Our target is an FtsK gamma domain-containing protein from Candidatus Saccharibacteria: MVAQPVQLDGKGGVVMDLSEGGDDKFKDAVRVVVERRKASTSMLQTRLGIGYQRAARIIEEMEERGIIGPQNGSKPRDVLISSPEELDELLAES

We start from this antibody Fv: VH: QVQLKQSDAELVKPGASVKISCKASGYTLNGYRMHWVKQKPEQGLDWIGYINIYDGDTKYNEKFKDKVTLTADKSSSTASMHLNSLTSEDSAVYFCKRLGVFGDYWGQGTTLTVSS VL: DILMTQSHKFMSTSVGDRVSITCKASQDYTYLLAWYQQKPGRSPKVLIYSASNRGTGVPDRFTGSGSGTDFTLTISNVQSEDLTDYFCQQRQNYRLTFGVGTKLELK

Structure prediction before any mutation:
């Protein structure tokens, strides 16, 4: 098993080598969010050991897919999957 | 299992209006936005716009803003697209589409034929 | 709006070959890119989302790659059922734009 190197572009972003796949932490991140009823970049950074920009991109994808609600001022984002059981059903059907 | 079911094909005369509907069934909470896409025969896909099915927020591609009105009825899980002042250029297949948690869902398409 | 350019409307191949379909964005860095397959009379089916993530049930022979402005869908070991149309799509700021499509046909 060979981990793909993380590459930085000259614009200060993190550029992943996508030839072998996308973000393999997405499903794990969704489970963390549903179990914790919380969606924040700092939590994903801590729990998954990932950088800020990677966590931010995962949060954006979750919002677009209806896993979490939009940014709500200073209030927490809604978590729109009701339970880990509902998440398990969605994963089994996919 | 999530399905997006669109209304039946329409044959209409120039100048008329038509409403095309898209109903989500088997749905648990997925993406907020129902997108609409136009596909003319042997041509590419044109994005029309979206409606947020929970709060009614809409965004339109500028080329369609005077042609199309998007609405949604949360209680029936149905989004609708109203096209006005039809011409032969409006003849196309129209799709609704929506992101799911781990997937991407498209309606089966509704064929609109505008013929004199 | 971000224009998506697919440079080839038609590509010829043989069953068993490896083919790459390219898509170029008019602006730098659009990572919210999907690849769709569409068979005649059918709705599009997602193959790749977010540039490189394979959709559920999509065979391993379909891979997505690229970043910045240049994106590639690669089909290894082409099967006869793969001889159909392919589109790229971006969705930055919830606005969608599509490539014009590439028809993959038998050589």
């Amino acid at each position: 098993m060979v981990a793909q190197p993380v590459q930085l572009d000259g614009k200060g972003g993190v550029v992943m080598d996508l030839s072998e796949g996308g973000d393999d932490k997405f499903k794990d991140a969704v489970r963390v969010v549903v179990e914790r009823r919380k969606a924040s970049t700092s939590m994903l950074q801590t729990r998954l050991g990932i950088g800020y920009q990677r966590a931010a991109r995962i949060i954006e994808e979750m919002e677009e897919r209806g896993i979490i609600g939009p940014q709500n001022g200073s209030k927490p984002r809604d978590v729109l999957i009701s339970s880990p059981e509902e998440l398990d059903e969605l994963l089994a059907e996919s | 299992q999530v399905q997006l079911k669109q209304s039946d094909a329409e044959l209409v005369k120039p100048g008329a209006s038509v409403k095309i509907s898209c109903k989500a069934s088997g749905y648990t909470l997925n993406g907020y936005r129902m997108h609409w896409v136009k596909q003319k025969p042997e041509q590419g896909l044109d994005w029309i716009g979206y409606i947020n099915i929970y709060d009614g927020d809409t965004k339109y591609n500028e080329k369609f803003k005077d042609k199309v009105t998007l609405t949604a009825d949360k209680s029936s899980s149905t989004a609708s697209m109203h096209l006005n002042s039809l011409t032969s250029e409006d003849s196309a297949v129209y799709f609704c589409k929506r992101l799911g948690v781990f997937g991407d869902y498209w309606g089966q398409g509704t064929t609109l034929t505008v013929s004199s | 709006d971000i224009l998506m350019t697919q440079s080839h409307k038609f590509m010829s191949t043989s069953v068993g070959d490896r083919v790459s379909i390219t898509c170029k964005a008019s602006q730098d860095y659009t990572y919210l890119l999907a690849w769709y397959q569409q068979k005649p009379g059918r709705s599009p089916k997602v193959l790749i989302y977010s540039a490189s993530n394979r959709g559920t049930g999509v065979p391993d022979r379909f891979t997505g790659s690229g970043s910045g402005t240049d994106f590639t869908l690669t089909i290894s070991n082409v099967q006869s059922e793969d001889l159909t149309d392919y589109f790229c799509q971006q969705r930055q700021n919830y606005r969608l734009t599509f490539g014009v499509g590439t028809k993959l046909e038998l050589k």

The site combines helical residues, including a charged stretch with R57, E61, E64 and R65 and a hydrophobic patch with F26, V30, L87 and L90, and loops such as L18 to D24. Numbering is sequential along each chain. Antibody residues are marked heavy or light, and all others are the target's. Every structure and binding effect here is computed, not measured. Each trial modifies the template, our best design so far.

We begin with heavy G31->N + light S50->T + light Y94->R, which comes out ahead in the prediction. In CDR-L3, light Y94 hydrogen-bonded to E63 and lay against E64; the arginine forms a salt bridge with E64. As the antibody shifts, heavy R33 also pairs with E64, and light R91 lets go of it. Light T50 leans on E61, which the serine only grazed, while heavy 31 loses its backbone bond to R65. Better charge pairing may explain the gain, though no substitution is isolated. All three enter the template.

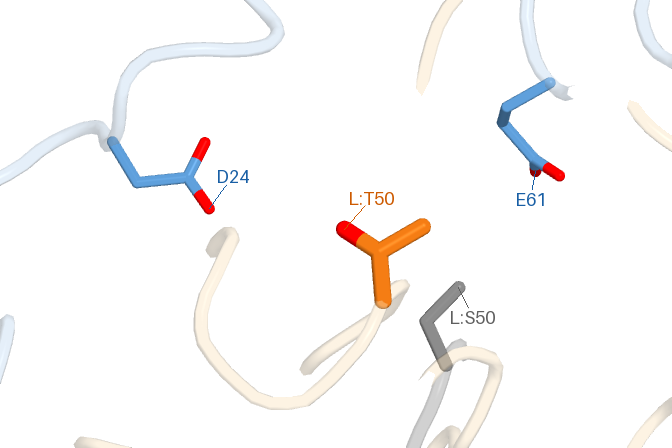
Light S50->T near D24 and E61, with the old side chain gray, the new one orange and target residues blue. These views use one predicted model apiece and draw its polar contacts as dashes; the text follows the consensus of the predictions, so the two can differ.

Light Y31->I + light R54->L + light R91->E scores level with the template, which we keep. Light I31 has little hold on R57, and light L54 lacks the arginine's backbone bond to K27. Light 91 exchanges a salt bridge with E61 and a like charge near R65 for a like charge near E64. New contacts, including a hydrogen bond from light T50 to E61, may compensate.

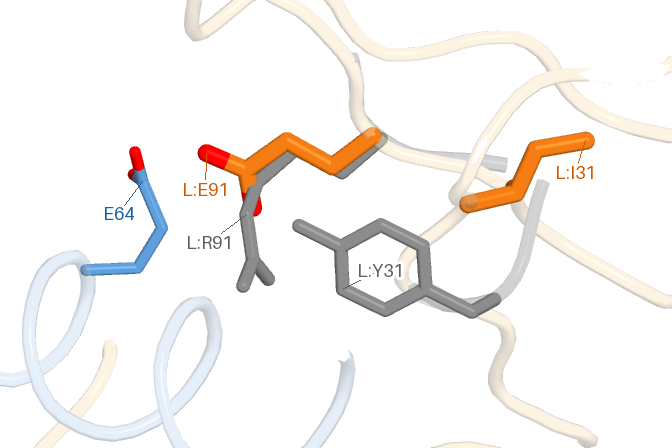
Light Y31->I and light R91->E, with E64.

Heavy L29->F + light S52->N + light N53->D is far inferior by the score. In CDR-H1, heavy L29 rested on L90, but the phenylalanine finds no lasting partner. The CDR-L2 residues touch the target only faintly before and after. Light D53 does bring negative charge close to D23, so repulsion may contribute.

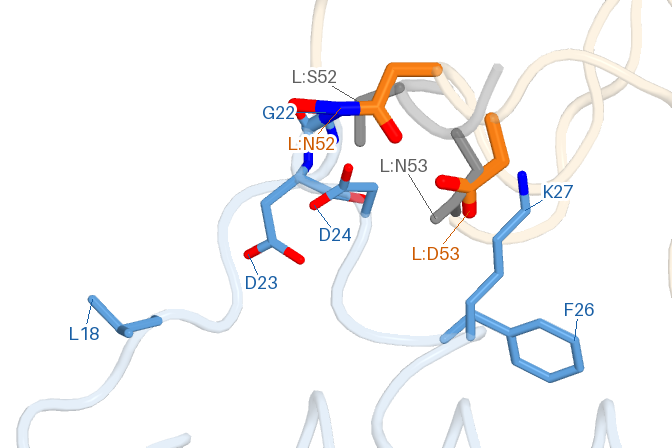
Light S52->N and light N53->D, with L18, G22, D23, D24, F26 and K27.

Next, heavy G100->A + heavy V101->A is predicted to stabilize the complex. In CDR-H3, heavy 100 keeps its backbone hydrogen bond to R65. Heavy V101 reached I67, I81 and L90; alanine retains just I67, and neighboring heavy F102 now meets L90. The smaller residue may let that ring settle into the hydrophobic patch, while replacing glycine may stiffen the loop. We carry both forward.

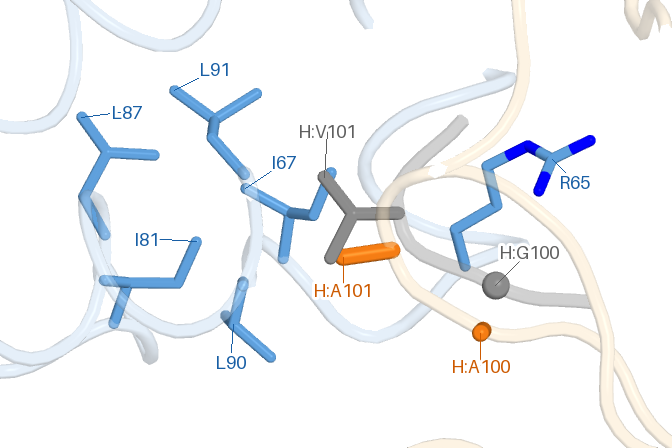
Heavy G100->A and heavy V101->A, with R65, I67, I81 and L90.

With heavy L29->S + light G55->A, the antibody is predicted to bind more tightly. Heavy 29 gives up its contact with G66, and light 55, in CDR-L2, has no regular partner in either form. The benefit seems indirect. Heavy Y27 loses a hydrogen bond to E86, but the light chain engages the target's loop: light Y29 meets S19, light S67 meets E20, and light T50 bonds backbone to backbone with G22. This becomes the template.

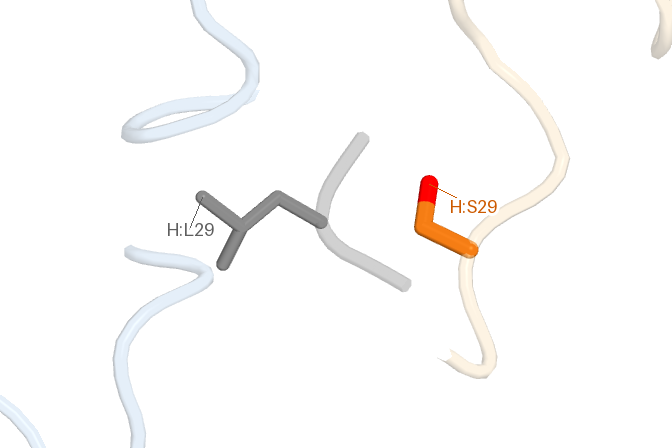
Heavy L29->S, with no target residue close enough to draw.

Heavy G103->D + light R91->K falls far behind in the prediction. Locally little is lost: heavy 103 still bonds to R65 through its backbone, and the lysine still pairs with E61. Yet the antibody moves, breaking the light chain's contacts with S19, G22 and K27. Keeping a charge pair, it seems, need not preserve the wider fit.

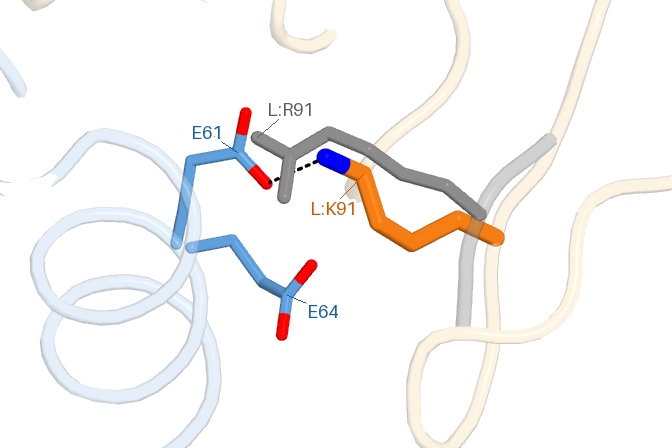
Light R91->K, with E61 and E64.

Heavy R98->E + heavy L99->Q is predicted to destabilize the complex greatly. Heavy L99 lay along E64 and R65, whose side-chain stems offer nonpolar surface, while heavy R98 had no consistent target contact. The variant cannot be placed reliably, so we have no new contacts to explain the result.

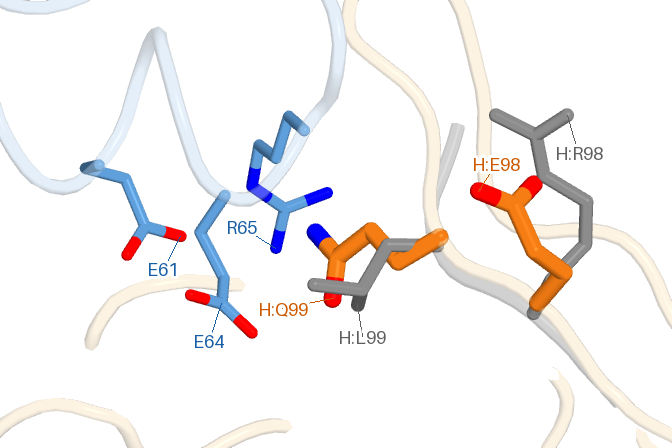
Heavy R98->E and heavy L99->Q laid onto the template's pose, with E61, E64 and R65.

For light Y29->F + light R94->P, predicted binding is much weaker. Light Y29, in CDR-L1, rested on S19, and light R94 paired with E64; neither replacement holds on to the target. The contacts with E20 and G22 go too. Proline cannot make that salt bridge and restricts the backbone, a plausible cost, though we cannot separate it from losing the tyrosine's hydroxyl.

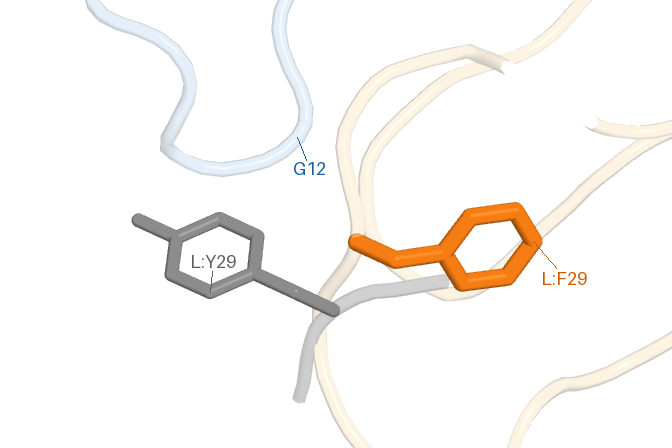
Light Y29->F, with G12.

Light Y29->Q + light Y31->R + light R91->L scores far below the template. Neither new CDR-L1 residue keeps a dependable contact, and light L91 lies against E64 with no charge to offer E61. The antibody adopts a different binding arrangement altogether, so blame is hard to assign.

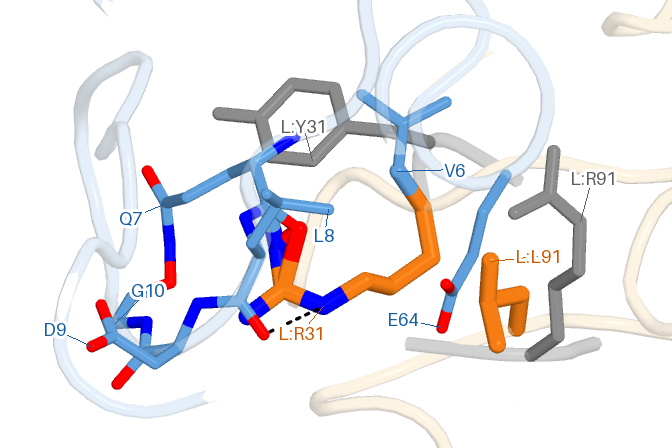
Light Y31->R and light R91->L, with V6 to G10 and E64.

Heavy G103->K + light Y31->L + light Y49->F comes out behind in the prediction. Light F49, in the framework, keeps the tyrosine's contacts with F26 and R65, and light L31 settles against the target's R54 and R57. Heavy K103, however, loses the backbone bond to R65 and touches S94 instead. New polar contacts, including heavy D104 with R65, apparently fail to offset this and the losses at S19, G22 and K27.

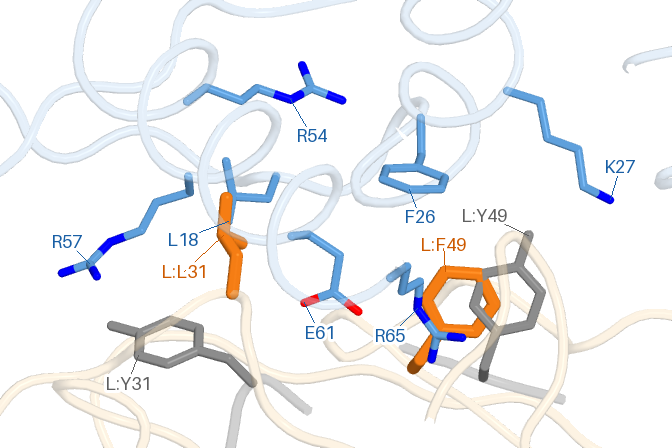
Light Y31->L and light Y49->F, with the target's F26, R54, R57 and R65.

Heavy A100->D + light Y49->W is predicted to bind far more weakly. The backbone bond from heavy 100 to R65 survives, but the antibody sits quite differently, and light W49 leaves F26 and R65 to hydrogen-bond with E20. Since phenylalanine preserved the original contacts, tryptophan may be too bulky here, although the aspartate could also be responsible.

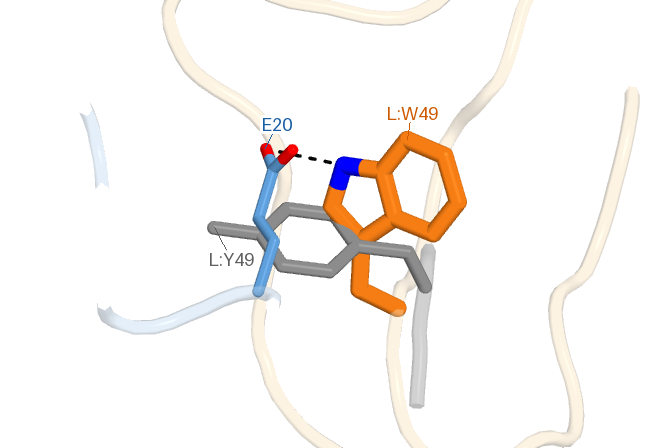
Light Y49->W, with E20.

By the score, heavy L99->F + heavy A101->V is greatly inferior. Heavy F99 still lies along E64 and R65, and the restored valine reaches L90 again as well as I67. But heavy F102 loses V30, and the light chain slips from S19 and G22. Extra bulk in CDR-H3 may crowd the interface, consistent with the earlier gain when heavy 101 shrank.

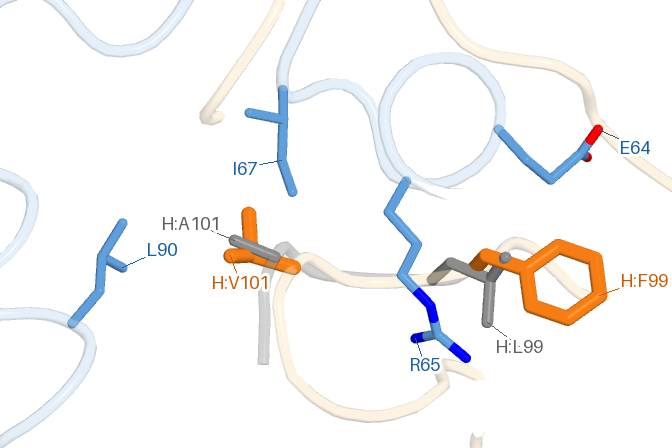
Heavy L99->F and heavy A101->V, with E64, R65, I67 and L90.

Light L32->K + light R91->H is predicted to destabilize the complex. Where light L32 only brushed E61, the lysine makes a salt bridge, and light 91 trades its own bridge to E61 for a hydrogen bond. So E61 is still well served. The cost may lie elsewhere, as light Y29, light R54 and light T56 lose their links to S19, K27 and L90.

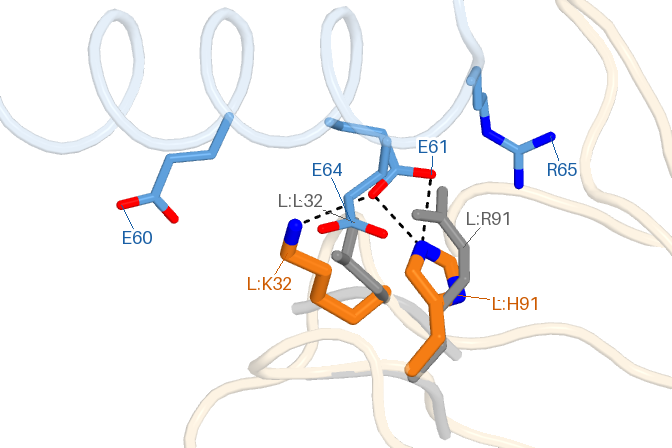
Light L32->K and light R91->H, with E60, E61, E64 and R65.

Heavy L99->V + heavy F102->Y ends up far behind in the prediction. The valine keeps the leucine's partners, E64 and R65. Heavy F102 nestled among F26, K27, V30, L87, L90 and L91, whereas the tyrosine misses V30 and L90. A hydroxyl may sit poorly in this largely nonpolar pocket, though the shorter heavy 99 could share the blame.

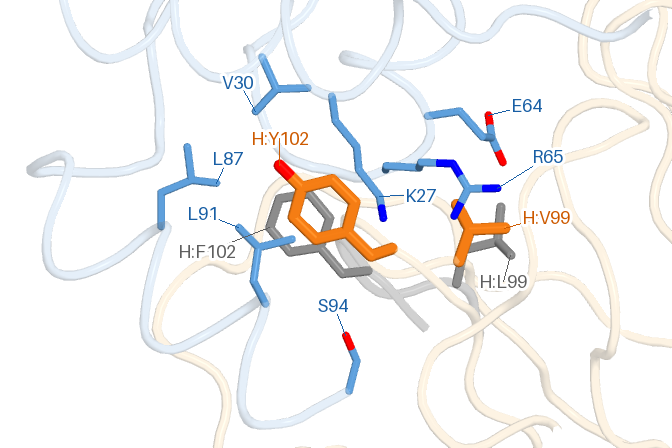
Heavy L99->V and heavy F102->Y, with K27, V30, E64, R65, L87 and L91.

Heavy G103->P + light A51->I is predicted to destabilize the complex severely. Heavy G103 bonded to R65 through its backbone, and light A51 skimmed G21 and G22. No trustworthy arrangement emerges for the variant. Proline might distort CDR-H3 and isoleucine might crowd the target's loop, but both ideas are conjecture.

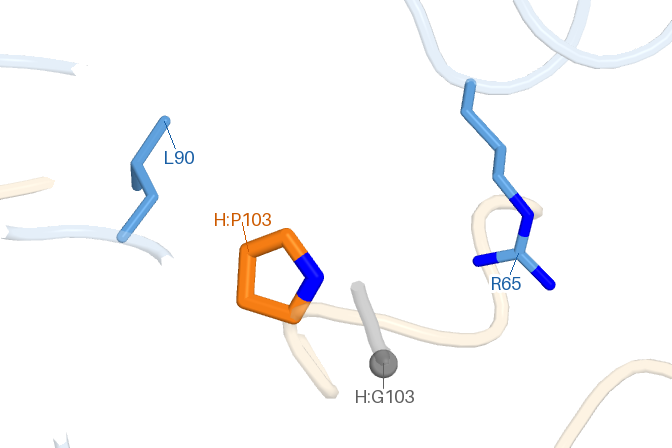
Heavy G103->P laid onto the template's pose, with R65 and L90.

With heavy R33->Q + heavy R98->E, predicted binding weakens sharply. Heavy Q33 still touches E64 but cannot form the arginine's salt bridge. Light Y49 comes away from F26 and R65, despite new hydrogen bonds elsewhere. Heavy 98 has no stable target contact either way, so any harm from that charge reversal is probably indirect, perhaps through the shape of CDR-H3.

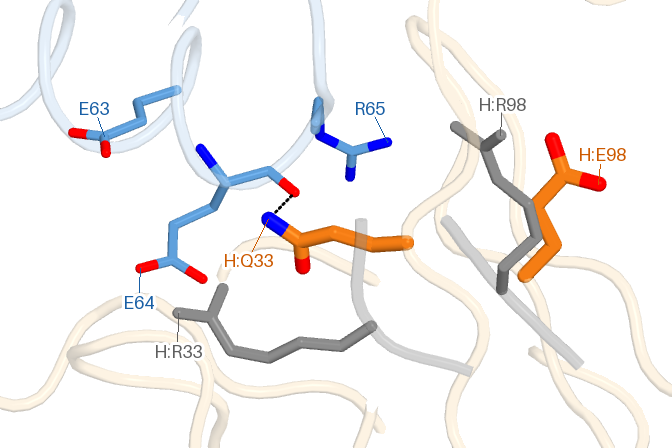
Heavy R33->Q and heavy R98->E, with E63, E64 and R65.

Light Y31->L + light S52->I is far inferior by the score. Light Y31 lightly touched L18, E20, G22 and R57; the leucine sits against R57 alone, and light I52 just brushes D23. Light R91 gains a salt bridge with E64, but the contacts with S19, E20 and G22 disappear. Aliphatic side chains may be a poor match for this polar loop.

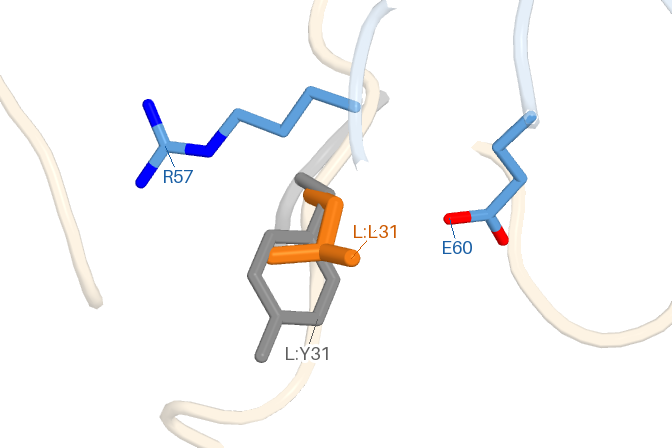
Light Y31->L, with R57 and E60.

The best design is therefore the template from the fifth trial, carrying heavy L29->S + G31->N + G100->A + V101->A and light S50->T + G55->A + Y94->R. It comes out far ahead of the start in the prediction, with a confidently modelled interface: VH: QVQLKQSDAELVKPGASVKISCKASGYTSNNYRMHWVKQKPEQGLDWIGYINIYDGDTKYNEKFKDKVTLTADKSSSTASMHLNSLTSEDSAVYFCKRLAAFGDYWGQGTTLTVSS VL: DILMTQSHKFMSTSVGDRVSITCKASQDYTYLLAWYQQKPGRSPKVLIYTASNRATGVPDRFTGSGSGTDFTLTISNVQSEDLTDYFCQQRQNRRLTFGVGTKLELK

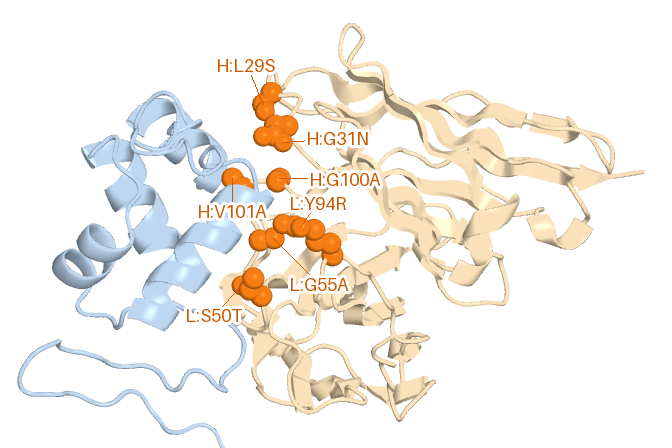
The final complex, target pale blue and antibody pale orange, with side chains that differ from the start as orange spheres.

So what does this target want? Substitutions always came in groups, which makes single-position advice an inference. The predictions favor a compact CDR-H3: phenylalanine at heavy 102 in the hydrophobic patch, alanine at heavy 100 and 101, leucine at heavy 99 and glycine at heavy 103, with backbone bonds from heavy 100 and 103 to R65. They favor arginines at heavy 33 and light 94 facing E64. Light R91 pairs with E61, although one variant with glutamate there held level.

On the light chain, they also favor tyrosine at light 49 against F26 and R65, and a grip on the target's loop through light Y29, light T50 and light S67. They argue against added bulk in CDR-H3, a hydroxyl on heavy 102 and a charge reversal at heavy 98. Be wary, too, of gaining a salt bridge while losing S19 and G22, an exchange that repeatedly accompanies weaker predicted binding.